Trial swaps on a nanobody against a BON domain-containing protein

The target is a BON domain-containing protein from an Armatimonadota bacterium; the binder is a nanobody. Residues are numbered sequentially along each chain as shown.

Target sequence: MVGGTAMAAEDKEIMRLVHREFAKRPIEASRLAVYASRGVVYLHGQISILRGHDINLKEELETVITILKQRTGIRDVINQVTLR
Starting binder sequence: QVQLQESGGGLVQAGDSLRLSCTTSGSISSINSVGWFRQAPGEEREFGASINRDGSTNYADSVKGRFTISRDNAKNTVYLQMNSLKAEDTAVYYCAASTMNFGGHIFFFDYWGQGTQVTVSS

Here is the predicted structure of the unmutated complex.
């Protein structure tokens, strides 16, 4: 691992963006896992629609990914999320 | 501030079982989730399984039913029991810990072990 303390700070800002984007939406993300390394964001785990809502979960996730990819410092987003 | 040490990797035959261990140390009270990721040559790191502080677990579809994650809090150790191993399970397995949790249960895995090789021959 590169000994870059600055990478950890950027990773925290990436995580804040991820949290904010999912929090805007009626998505249950309690089983979502996120990892960031060298500008690549990995989304793992599961998401579902919050109870009482009716959205297109696939389209909402694609919108979040698009927003993440637009951030300076993110080279790619790897989507390994299971939609439940 | 959190240190992770994997053990238990090795060479096994298809159909065998193997148990990986991840011992945590340092600021263990800050750990919200421990997970196992794996990386095969030429591929990106892949989520395998995780166990949260409250005991709830997550599994990737590729390992559901074959892998079981568990925790022994007295030993600060998380286990990955891997049954019915296949050649495609060959990878370096990484333990990771999340000390950050945003607005509920979105976990950021910010600490990683060095990895342990699992090789499954047919």
């Amino acid at each position: 691992m590169v000994g870059g303390t600055a990478m950890a700070a950027e990773d925290k800002e990436i995580m804040r963006l991820v949290h904010r984007e999912f929090a805007k939406r009626p998505i249950e993300a309690s089983r979502l896992a996120v990892y960031a390394s060298r500008g690549v964001v990995y989304l793992h785990g599961q998401i579902s629609i919050l109870r009482g809502h009716d959205i297109n979960l696939k389209e909402e996730l694609e919108t979040v990914i698009t927003i993440l990819k637009q951030r300076t410092g993110i080279r790619d987003v790897i989507n390994q999320v299971t939609l439940r | 501030q959190v240190q992770l040490q994997e053990s238990g990797g090795g060479l096994v035959q298809a159909g065998d079982s193997l148990r990986l261990s991840c011992t945590t140390s340092g600021s263990i009270s800050s750990i919200n989730s421990v997970g196992w990721f794996r990386q095969a040559p030429g591929e990106e790191r892949e989520f395998g399984a995780s166990i949260n502080r409250d005991g709830s677990t997550n599994y990737a579809d590729s390992v559901k039913g074959r892998f079981t994650i568990s925790r022994d809090n007295a030993k600060n150790t998380v286990y990955l029991q891997m049954n019915s191993l296949k050649a495609e399970d060959t990878a370096v397995y990484y333990c990771a810990a999340s000390t950050m949790n945003f607005g509920g249960h979105i976990f950021f895995f910010d600490y990683w072990g060095q990895g342990t090789q699992v090789t499954v021959s047919s």

Every structure and outcome below is computed, not measured: the effects on binding were read from predicted complexes and how favorable their interfaces looked.

Candidate 1. The swap is proline in place of Ile106. In this variant, the predicted bond with the target is far weaker than in the best design so far, which at this point is the starting binder. Ile106 sits in CDR3, the nanobody's third binding loop, and lays its greasy side chain against the target's Phe22, Ala29 and Leu32. With proline, the model settles on no pose that can be trusted, so no new contacts can be read. Proline's rigid ring probably disturbs the shape this loop needs. The starting binder remains the reference.

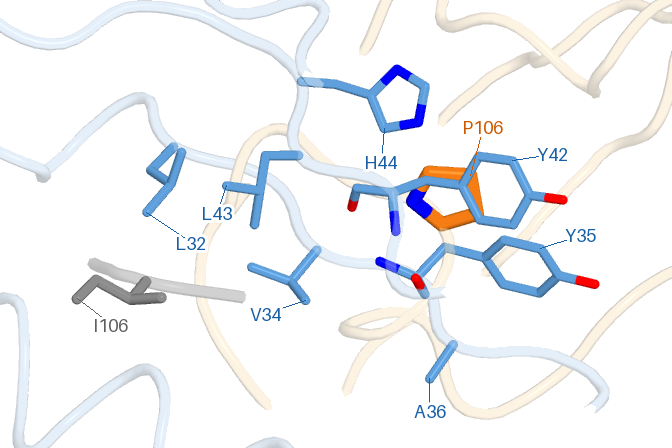
Close-up of proline in place of Ile106, the variant laid onto the earlier design's pose, with the old side chain gray, the new one orange and target residues, including Leu32, Val34 and His44, blue. Dashes in these pictures mark polar contacts in a single prediction; the discussion ignores those that don't recur across predictions.

Candidate 2. Proline again replaces Ile106, now with leucine in place of Phe107. Note on this pair: it is predicted to weaken affinity for the target, and by a large margin. Phe107, the next residue in CDR3, forms backbone-to-backbone hydrogen bonds with the target's Leu32 and Val34. Here too the predicted pose is unreliable, so the fate of those bonds is unknown. Since proline alone already did badly, this candidate says little about leucine at 107. Neither swap is kept.

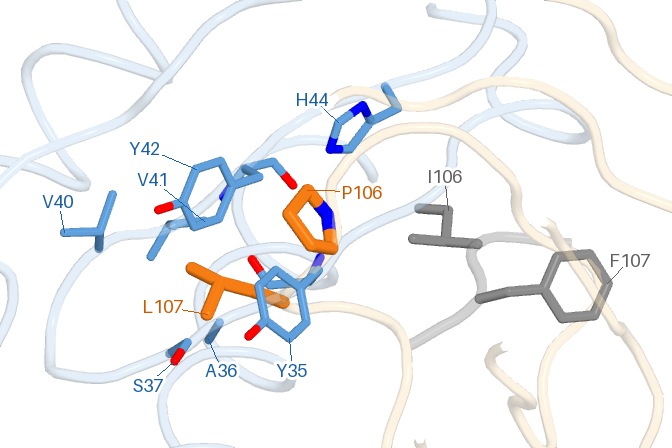
Close-up of proline in place of Ile106 and leucine in place of Phe107, the variant laid onto the earlier design's pose, with target residues including Tyr35, Val40 and His44.

Candidate 3. Two CDR3 swaps come together: leucine in place of Met100 and phenylalanine in place of His105. Relative to the best design so far, this pair is predicted to bind better. Leu100 keeps the contact Met100 had with the target's Lys12. At 105, histidine rested on the target's Ser30, while phenylalanine reaches Ala23 and Ala29, a greasier setting that plausibly suits an aromatic ring. In the framework, Phe47 now meets the target's Ala33 and Asp61 forms a salt bridge with its Arg84, though Glu44 loses its contact with Tyr42. The two swaps cannot be credited separately. Both are carried forward.

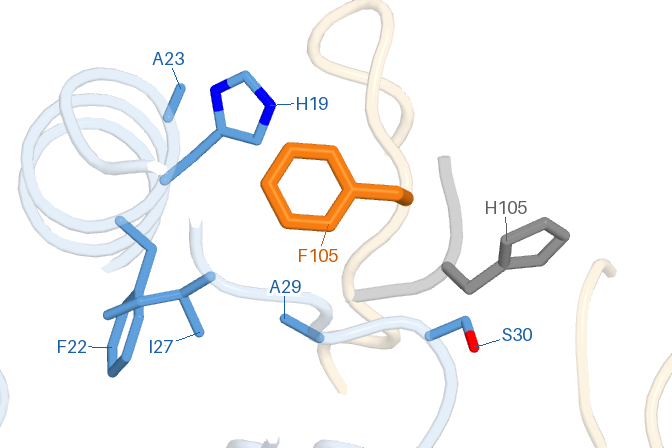
Close-up of phenylalanine in place of His105, with target residues including Phe22, Ala23, Ala29 and Ser30.

Candidate 4. Leucine takes the place of Phe102, and histidine the place of Phe109. This variant's affinity for the target is estimated to be far lower than that of the best design so far. Phe102 had lain against the target's Met15, Arg16 and His19; Leu102 has no lasting contact. Phe109 had covered the target's Ala33 and shared a backbone hydrogen bond with Val34; His109 touches Met7 instead. The whole pose shifts. Glu44 and Asp54 gain salt bridges with the target's Arg38 and Arg31, but Asp61 loses its own with Arg84. Giving up two phenyl rings probably costs more than the new charge pairs return, though the swaps are not separated. The best design is unchanged.

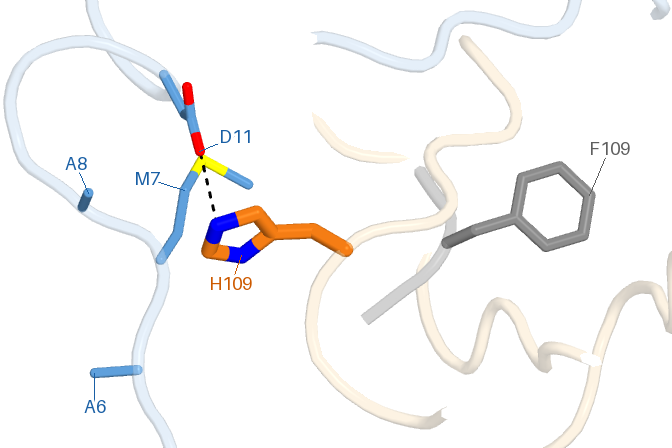
Close-up of histidine in place of Phe109, the old binder laid onto the new pose, with target residues Ala6, Met7, Ala8 and Asp11.

Candidate 5. Phenylalanine replaces Leu100 and serine replaces Phe109. Modeling suggests that, upon this double swap, the binder loses much of its affinity for the target. Phe100 gives up the contact with the target's Lys12 for a faint one with Met15. Ser109 also lands on Met15, losing Ala33 and the backbone bond with Val34. The pose moves again: Phe105 picks up His19 and Leu32, while Ile106 lets go of Phe22 and Ala29. Serine is small and polar, so it probably cannot fill in for a phenyl ring, but the share owed to Phe100 is unknown. Leu100 and Phe109 stay.

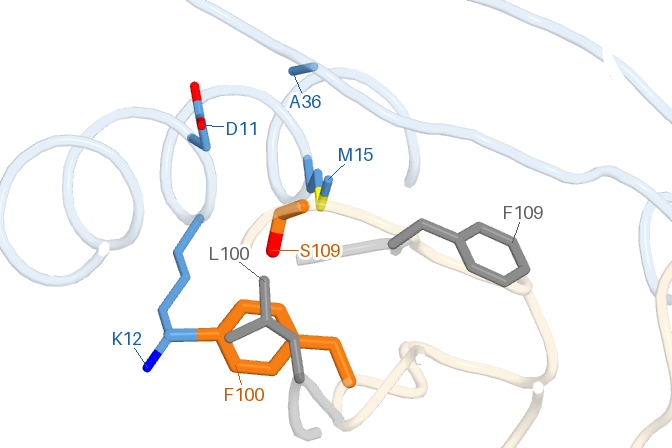
Close-up of serine in place of Phe109 and phenylalanine in place of Leu100, the old binder laid onto the new pose, with target residues Asp11, Lys12, Met15 and Ala36.

Candidate 6. Proline replaces Ile106, this time alongside glutamate in place of Asp110. In this variant, the predicted bond with the target is far weaker than in the best design so far. Ile106 still covers the target's Phe22, Ala29 and Leu32 in that design, whereas Asp110, near the end of CDR3, has no steady contact to lose. The model again gives no dependable pose. Proline's stiffness is a likely cause, given how it fared alone; what the longer acid at 110 adds cannot be told. The best design stands.

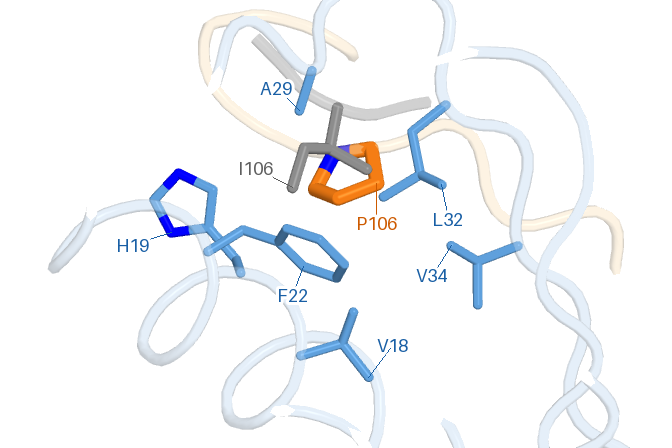
Close-up of proline in place of Ile106, with target residues including His19, Phe22, Ala29 and Leu32.

Candidate 7. Tryptophan goes in at two neighboring places, replacing both Phe109 and Asp110. Note on this pair: it is predicted to weaken affinity for the target severely. Phe109 had rested on the target's Ala33 and bonded through its backbone to Val34, while Asp110 had no steady partner. With both tryptophans in place, the predicted pose cannot be relied on. Two such large side chains side by side may simply not fit, but the model offers no contacts to confirm it. Phe109 and Asp110 remain.

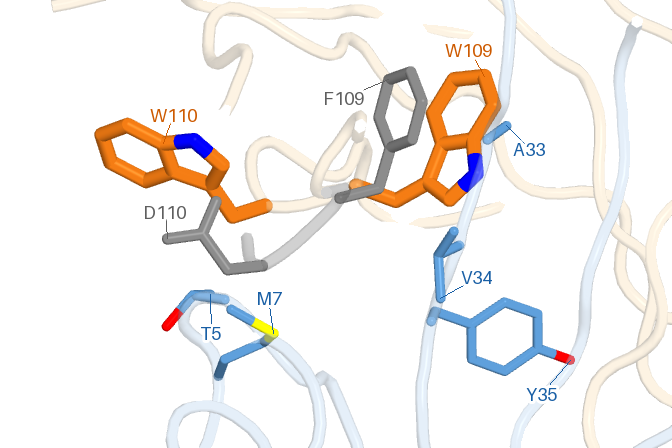
Close-up of tryptophan in place of Phe109 and of Asp110, with target residues including Met7, Ala33 and Val34.

Candidate 8. The single swap is threonine in place of Ile106. Relative to the best design so far, it is predicted to bind far worse. Thr106 reaches the target's Leu32 and Val34 but no longer Phe22 or Ala29. Phe102 and Phe105 gain backbone hydrogen bonds, to the target's His19 and Ser30. Against that, Phe47 loses Ala33, Leu100 loses Lys12, and Asp61 loses its salt bridge with Arg84. Threonine is smaller and more polar than isoleucine, which probably suits this greasy patch less well. Ile106 stays.

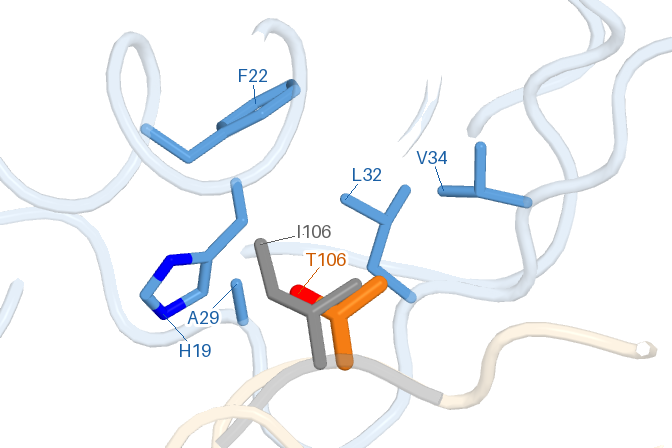
Close-up of threonine in place of Ile106, with target residues including Phe22, Ala29, Leu32 and Val34.

Candidate 9. Arginine replaces Asn58 in CDR2, the second binding loop, and leucine replaces Gly104 in CDR3. This variant's affinity for the target is estimated to be far lower than that of the best design so far. Asn58 lies against the target's Arg31; Gly104 only brushes His19. No trustworthy pose comes out, so the new side chains cannot be placed. An arginine brought toward Arg31 would set like charges against each other, a plausible cost, but the leucine may matter as much. Neither swap is kept.

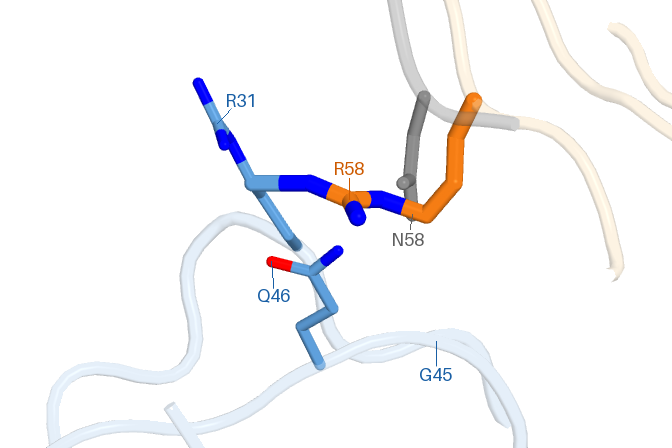
Close-up of arginine in place of Asn58, with target residues Arg31, Gly45 and Gln46.

Candidate 10. Histidine replaces Phe105, restoring the starting residue there, and isoleucine replaces Phe108. Modeling suggests that, upon this double swap, the binder gains a great deal of affinity for the target. His105 makes only light contact with the target's Ala29 and Ser30, less than Phe105 had with Ala23 and Ala29. Phe108 had touched Met15, Val18, His19 and Val34; Ile108 keeps Met15 and Val34 and adds Met7. Ile106 now also reaches His19. Isoleucine is more compact than phenylalanine yet still greasy, which may suit this surface better, but the pair was tried only together. Both are carried forward.

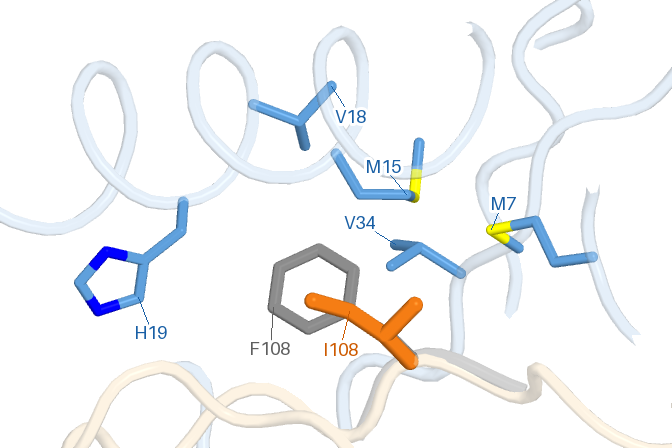
Close-up of isoleucine in place of Phe108, with target residues Met7, Met15, Val18, His19 and Val34.

Candidate 11. Phenylalanine goes in twice, for Gly104 and for Tyr111, both in CDR3. In this variant, the predicted bond with the target is far weaker than in the best design so far. That is surprising from the contacts alone: Phe104 covers the target's His19, Phe22, Ala23 and Ala29, where glycine had nothing steady, and Phe111 stays on Ala6 as Tyr111 did. Glu44, Arg45 and Phe102 gain partners too. The one listed loss is Ile108's contact with Val34. Perhaps the loop depends on the freedom that glycine, with no side chain, allows. The best design is unchanged.

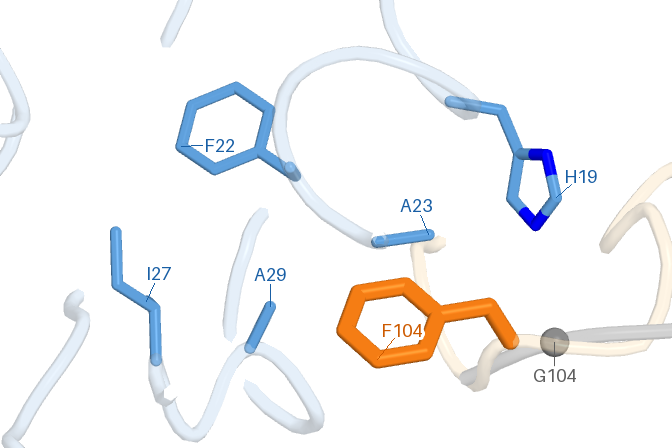
Close-up of phenylalanine in place of Gly104, with target residues including His19, Phe22, Ala23 and Ala29.

Candidate 12. Asparagine replaces Ile106. Note on this swap: it is predicted to weaken affinity for the target by a wide margin. In the best design so far, Ile106 rests on the target's His19, Leu32 and Val34. Asn106 only grazes Ser30. Its neighbor Phe107 moves onto His19, Ala29 and Leu32 but loses its backbone bond with Leu32, and Ile108 loses Met7. Asparagine's polar amide is probably a poor match for a spot that isoleucine fills with grease. Ile106 stays.

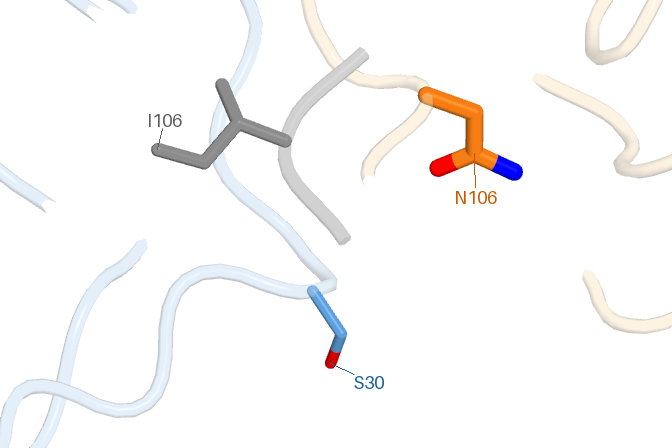
Close-up of asparagine in place of Ile106, the old binder laid onto the new pose, with the target's Ser30.

Candidate 13. Histidine replaces Tyr59 in CDR2 and asparagine replaces Phe109 in CDR3. Relative to the best design so far, this pair is predicted to bind far worse. Tyr59 had no steady contact, and His59 finds only a faint one with the target's Thr82. Asn109 keeps the backbone bond with Val34 and adds a hydrogen bond to His44, but no longer covers Ala33. Phe47 also leaves Ala33, Asn58 leaves Arg31, and Asp61 loses its salt bridge with Arg84. A polar side chain probably replaces the phenyl ring poorly here, though His59 may share the blame. Neither swap is kept.

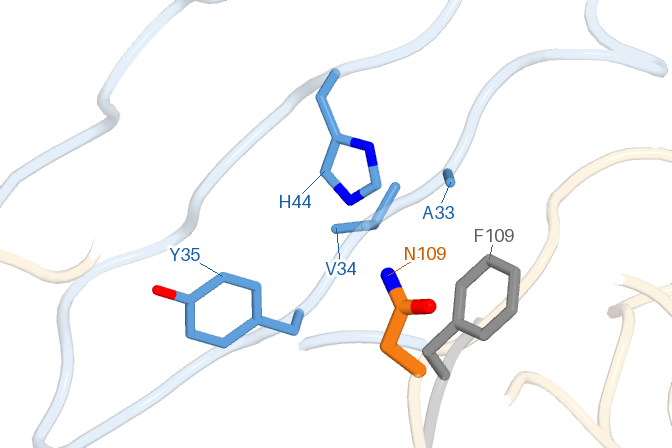
Close-up of asparagine in place of Phe109, with target residues Ala33, Val34, Tyr35 and His44.

Candidate 14. Valine replaces Ile106, and phenylalanine returns in place of Ile108. This variant's affinity for the target is estimated to be far lower than that of the best design so far. Val106 holds only the target's Val34, losing His19 and Leu32. Phe108 keeps Met15 and Val34 but misses Met7. Further along, Asp110 and Trp112 lose backbone hydrogen bonds with Met7 and Thr5. Valine's shorter side chain probably covers less of the patch, but the two swaps are not told apart. Both isoleucines stay.

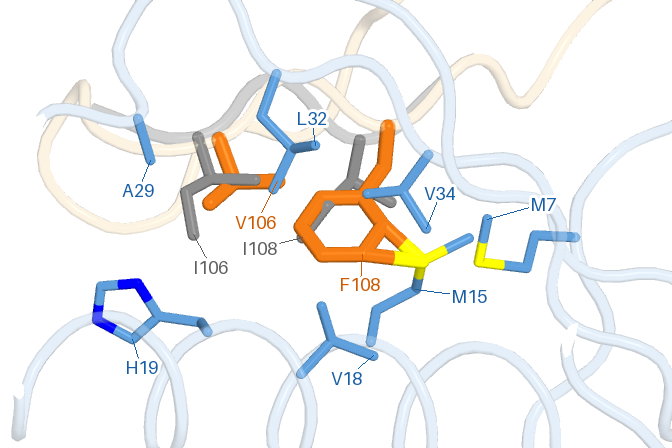
Close-up of phenylalanine in place of Ile108 and valine in place of Ile106, with target residues including Met7, Met15, His19 and Val34.

Candidate 15. Phenylalanine replaces Ile106. Modeling suggests that, upon this swap, the binder loses affinity for the target, a plain loss and not a drastic one. Phe106 in fact touches more of the target than isoleucine does, adding Val18 and Phe22 to His19, Leu32 and Val34. The cost that shows is nearby, where Ile108 loses Val34. The ring is greasy enough, so its bulk is the likelier problem. Ile106 stays.

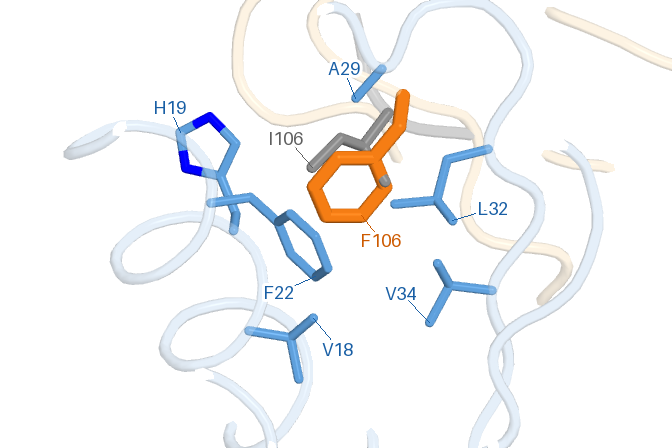
Close-up of phenylalanine in place of Ile106, with target residues including Val18, His19, Phe22 and Leu32.

Candidate 16. Aspartate replaces Asn58 and tyrosine replaces Phe109. In this variant, the predicted bond with the target is far weaker than in the best design so far. Asp58 stays against the target's Arg31 and adds a salt bridge to it. Tyr109 keeps both the contact with Ala33 and the backbone bond with Val34. Arg45 gains Tyr35, while Phe47 loses Ala33. These contacts do not explain so large a drop, and nothing here says which swap is responsible. Asn58 and Phe109 stay.

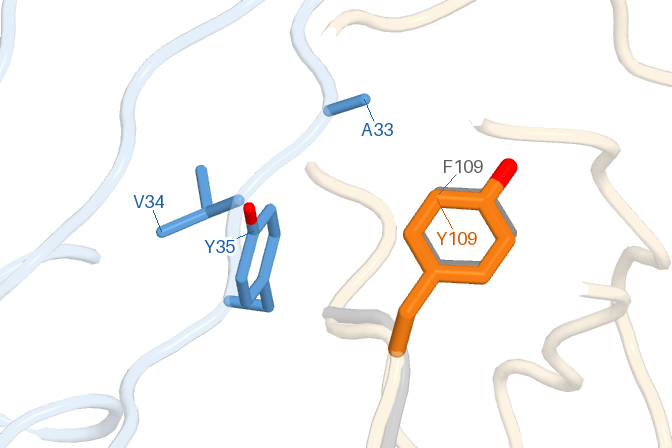
Close-up of tyrosine in place of Phe109, with target residues Ala33, Val34 and Tyr35.

Candidate 17. Leucine replaces Phe107, now on its own. Note on this swap: it is predicted to improve affinity for the target. Phe107 had rested on the target's Ser30, and Leu107 gives that up, but the backbone bonds with Leu32 and Val34 survive. Arg45 gains a hydrogen bond from its backbone to Gln80, while Ile108 loses Met7. The position seems to work mainly through its backbone, so the ring can be spared. Why leucine should come out ahead, and not merely level, the contacts leave open. Leu107 is carried forward.

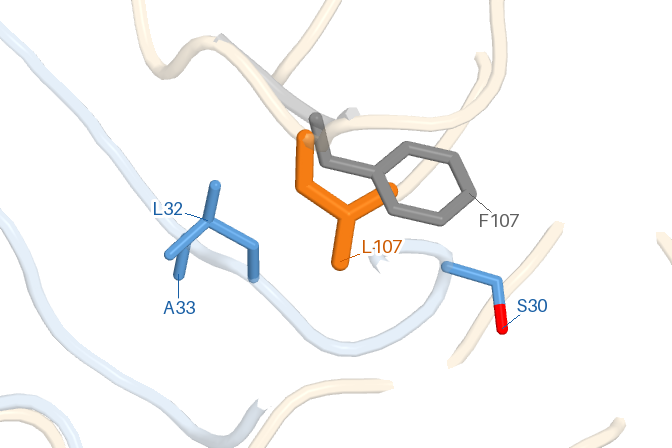
Close-up of leucine in place of Phe107, with target residues Ser30, Leu32 and Ala33.

Candidate 18. Lysine replaces Leu107. Relative to the best design so far, it is predicted to bind about the same. Lys107 forms the same backbone hydrogen bonds with the target's Leu32 and Val34, and no other contact changes. Swapping a greasy side chain for a charged one with so little effect suggests that the side chain itself matters little here. With no gain to show, lysine is not adopted, and Leu107 stays.

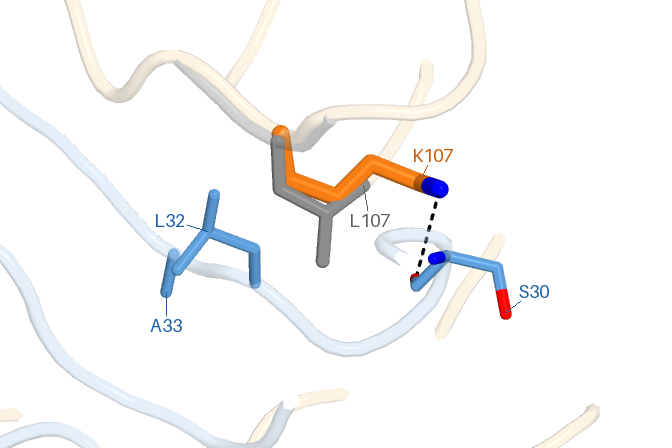
Close-up of lysine in place of Leu107, with target residues Ser30, Leu32 and Ala33.

Candidate 19. Histidine replaces Gly104. This variant's affinity for the target is estimated to be far lower than that of the best design so far. Gly104 only skims the target's His19; His104 lies firmly against it and adds a hydrogen bond from its backbone. Meanwhile Leu100 loses Lys12. The local gain does not pay, perhaps because any side chain here costs the loop some freedom. Gly104 stays.

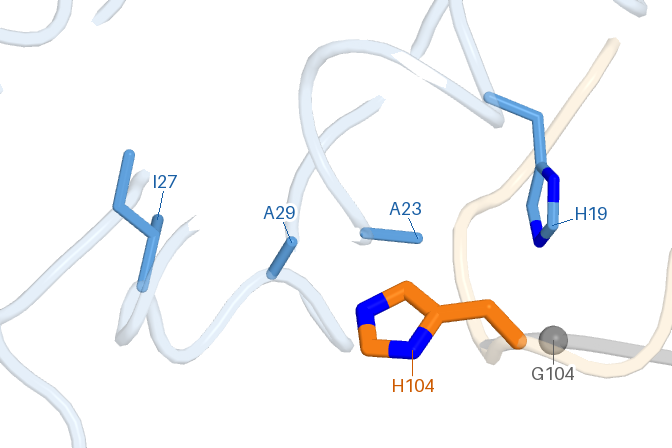
Close-up of histidine in place of Gly104, with target residues His19, Ala23, Ile27 and Ala29.

The overall best is therefore the design reached with candidate 17. It differs from the starting binder by leucine at 100, leucine at 107 and isoleucine at 108, with His105 back as it began. Its affinity for the target is predicted to be far higher than the starting binder's, and its modeled interface is a confident one.

Final binder sequence: QVQLQESGGGLVQAGDSLRLSCTTSGSISSINSVGWFRQAPGEEREFGASINRDGSTNYADSVKGRFTISRDNAKNTVYLQMNSLKAEDTAVYYCAASTLNFGGHILIFDYWGQGTQVTVSS

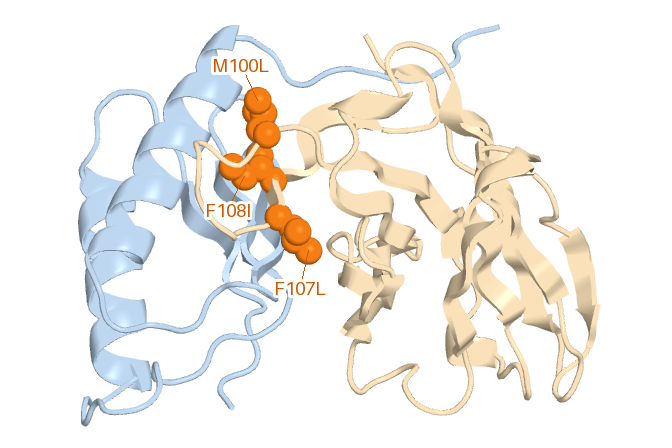
The whole final complex, with the target pale blue, the binder pale orange and the side chains that differ from the start shown as orange spheres.

What does this target want from a binder? The predictions favor a CDR3 that lays compact, greasy side chains on a greasy surface while its backbone pairs with the target's Leu32 and Val34. Position 106 is the clearest case. Isoleucine, on Ala29, Leu32 and Val34, is favored over proline, threonine, asparagine and phenylalanine, each tried alone; valine was tried only with another swap. So the predictions advise against stiffness, polarity and excess bulk there.

Position 108 appears to want isoleucine against Met15 and Val34, although phenylalanine was only ever exchanged for it alongside another swap. Position 109 appears to want phenylalanine, on Ala33 and bonded to Val34: histidine, serine, tryptophan, asparagine and tyrosine all came with large predicted losses, but always in company. Phe102, on Met15, Arg16 and His19, is worth keeping on similarly shared evidence. Leu100 sits well beside Lys12 in the model, without proof that it beats methionine.

Position 107 needs its backbone more than any particular side chain: leucine is favored over phenylalanine, and lysine is predicted to do about as well as leucine. Position 104 is best left as glycine, by these predictions. Histidine scored poorly there alone, and leucine and phenylalanine did so in pairs.

Around the loop, Asn58 on Arg31 and Asp61 paired with Arg84 support the final pose. Arginine and aspartate at 58 both came with predicted losses, each time beside another swap, so nothing here gives a reason to change it.

A last caution concerns reading contacts. Candidates 11, 15 and 16 gained or kept contacts at the swapped positions and were still predicted to bind worse. A new contact is a reason to test a swap, not a reason to trust it.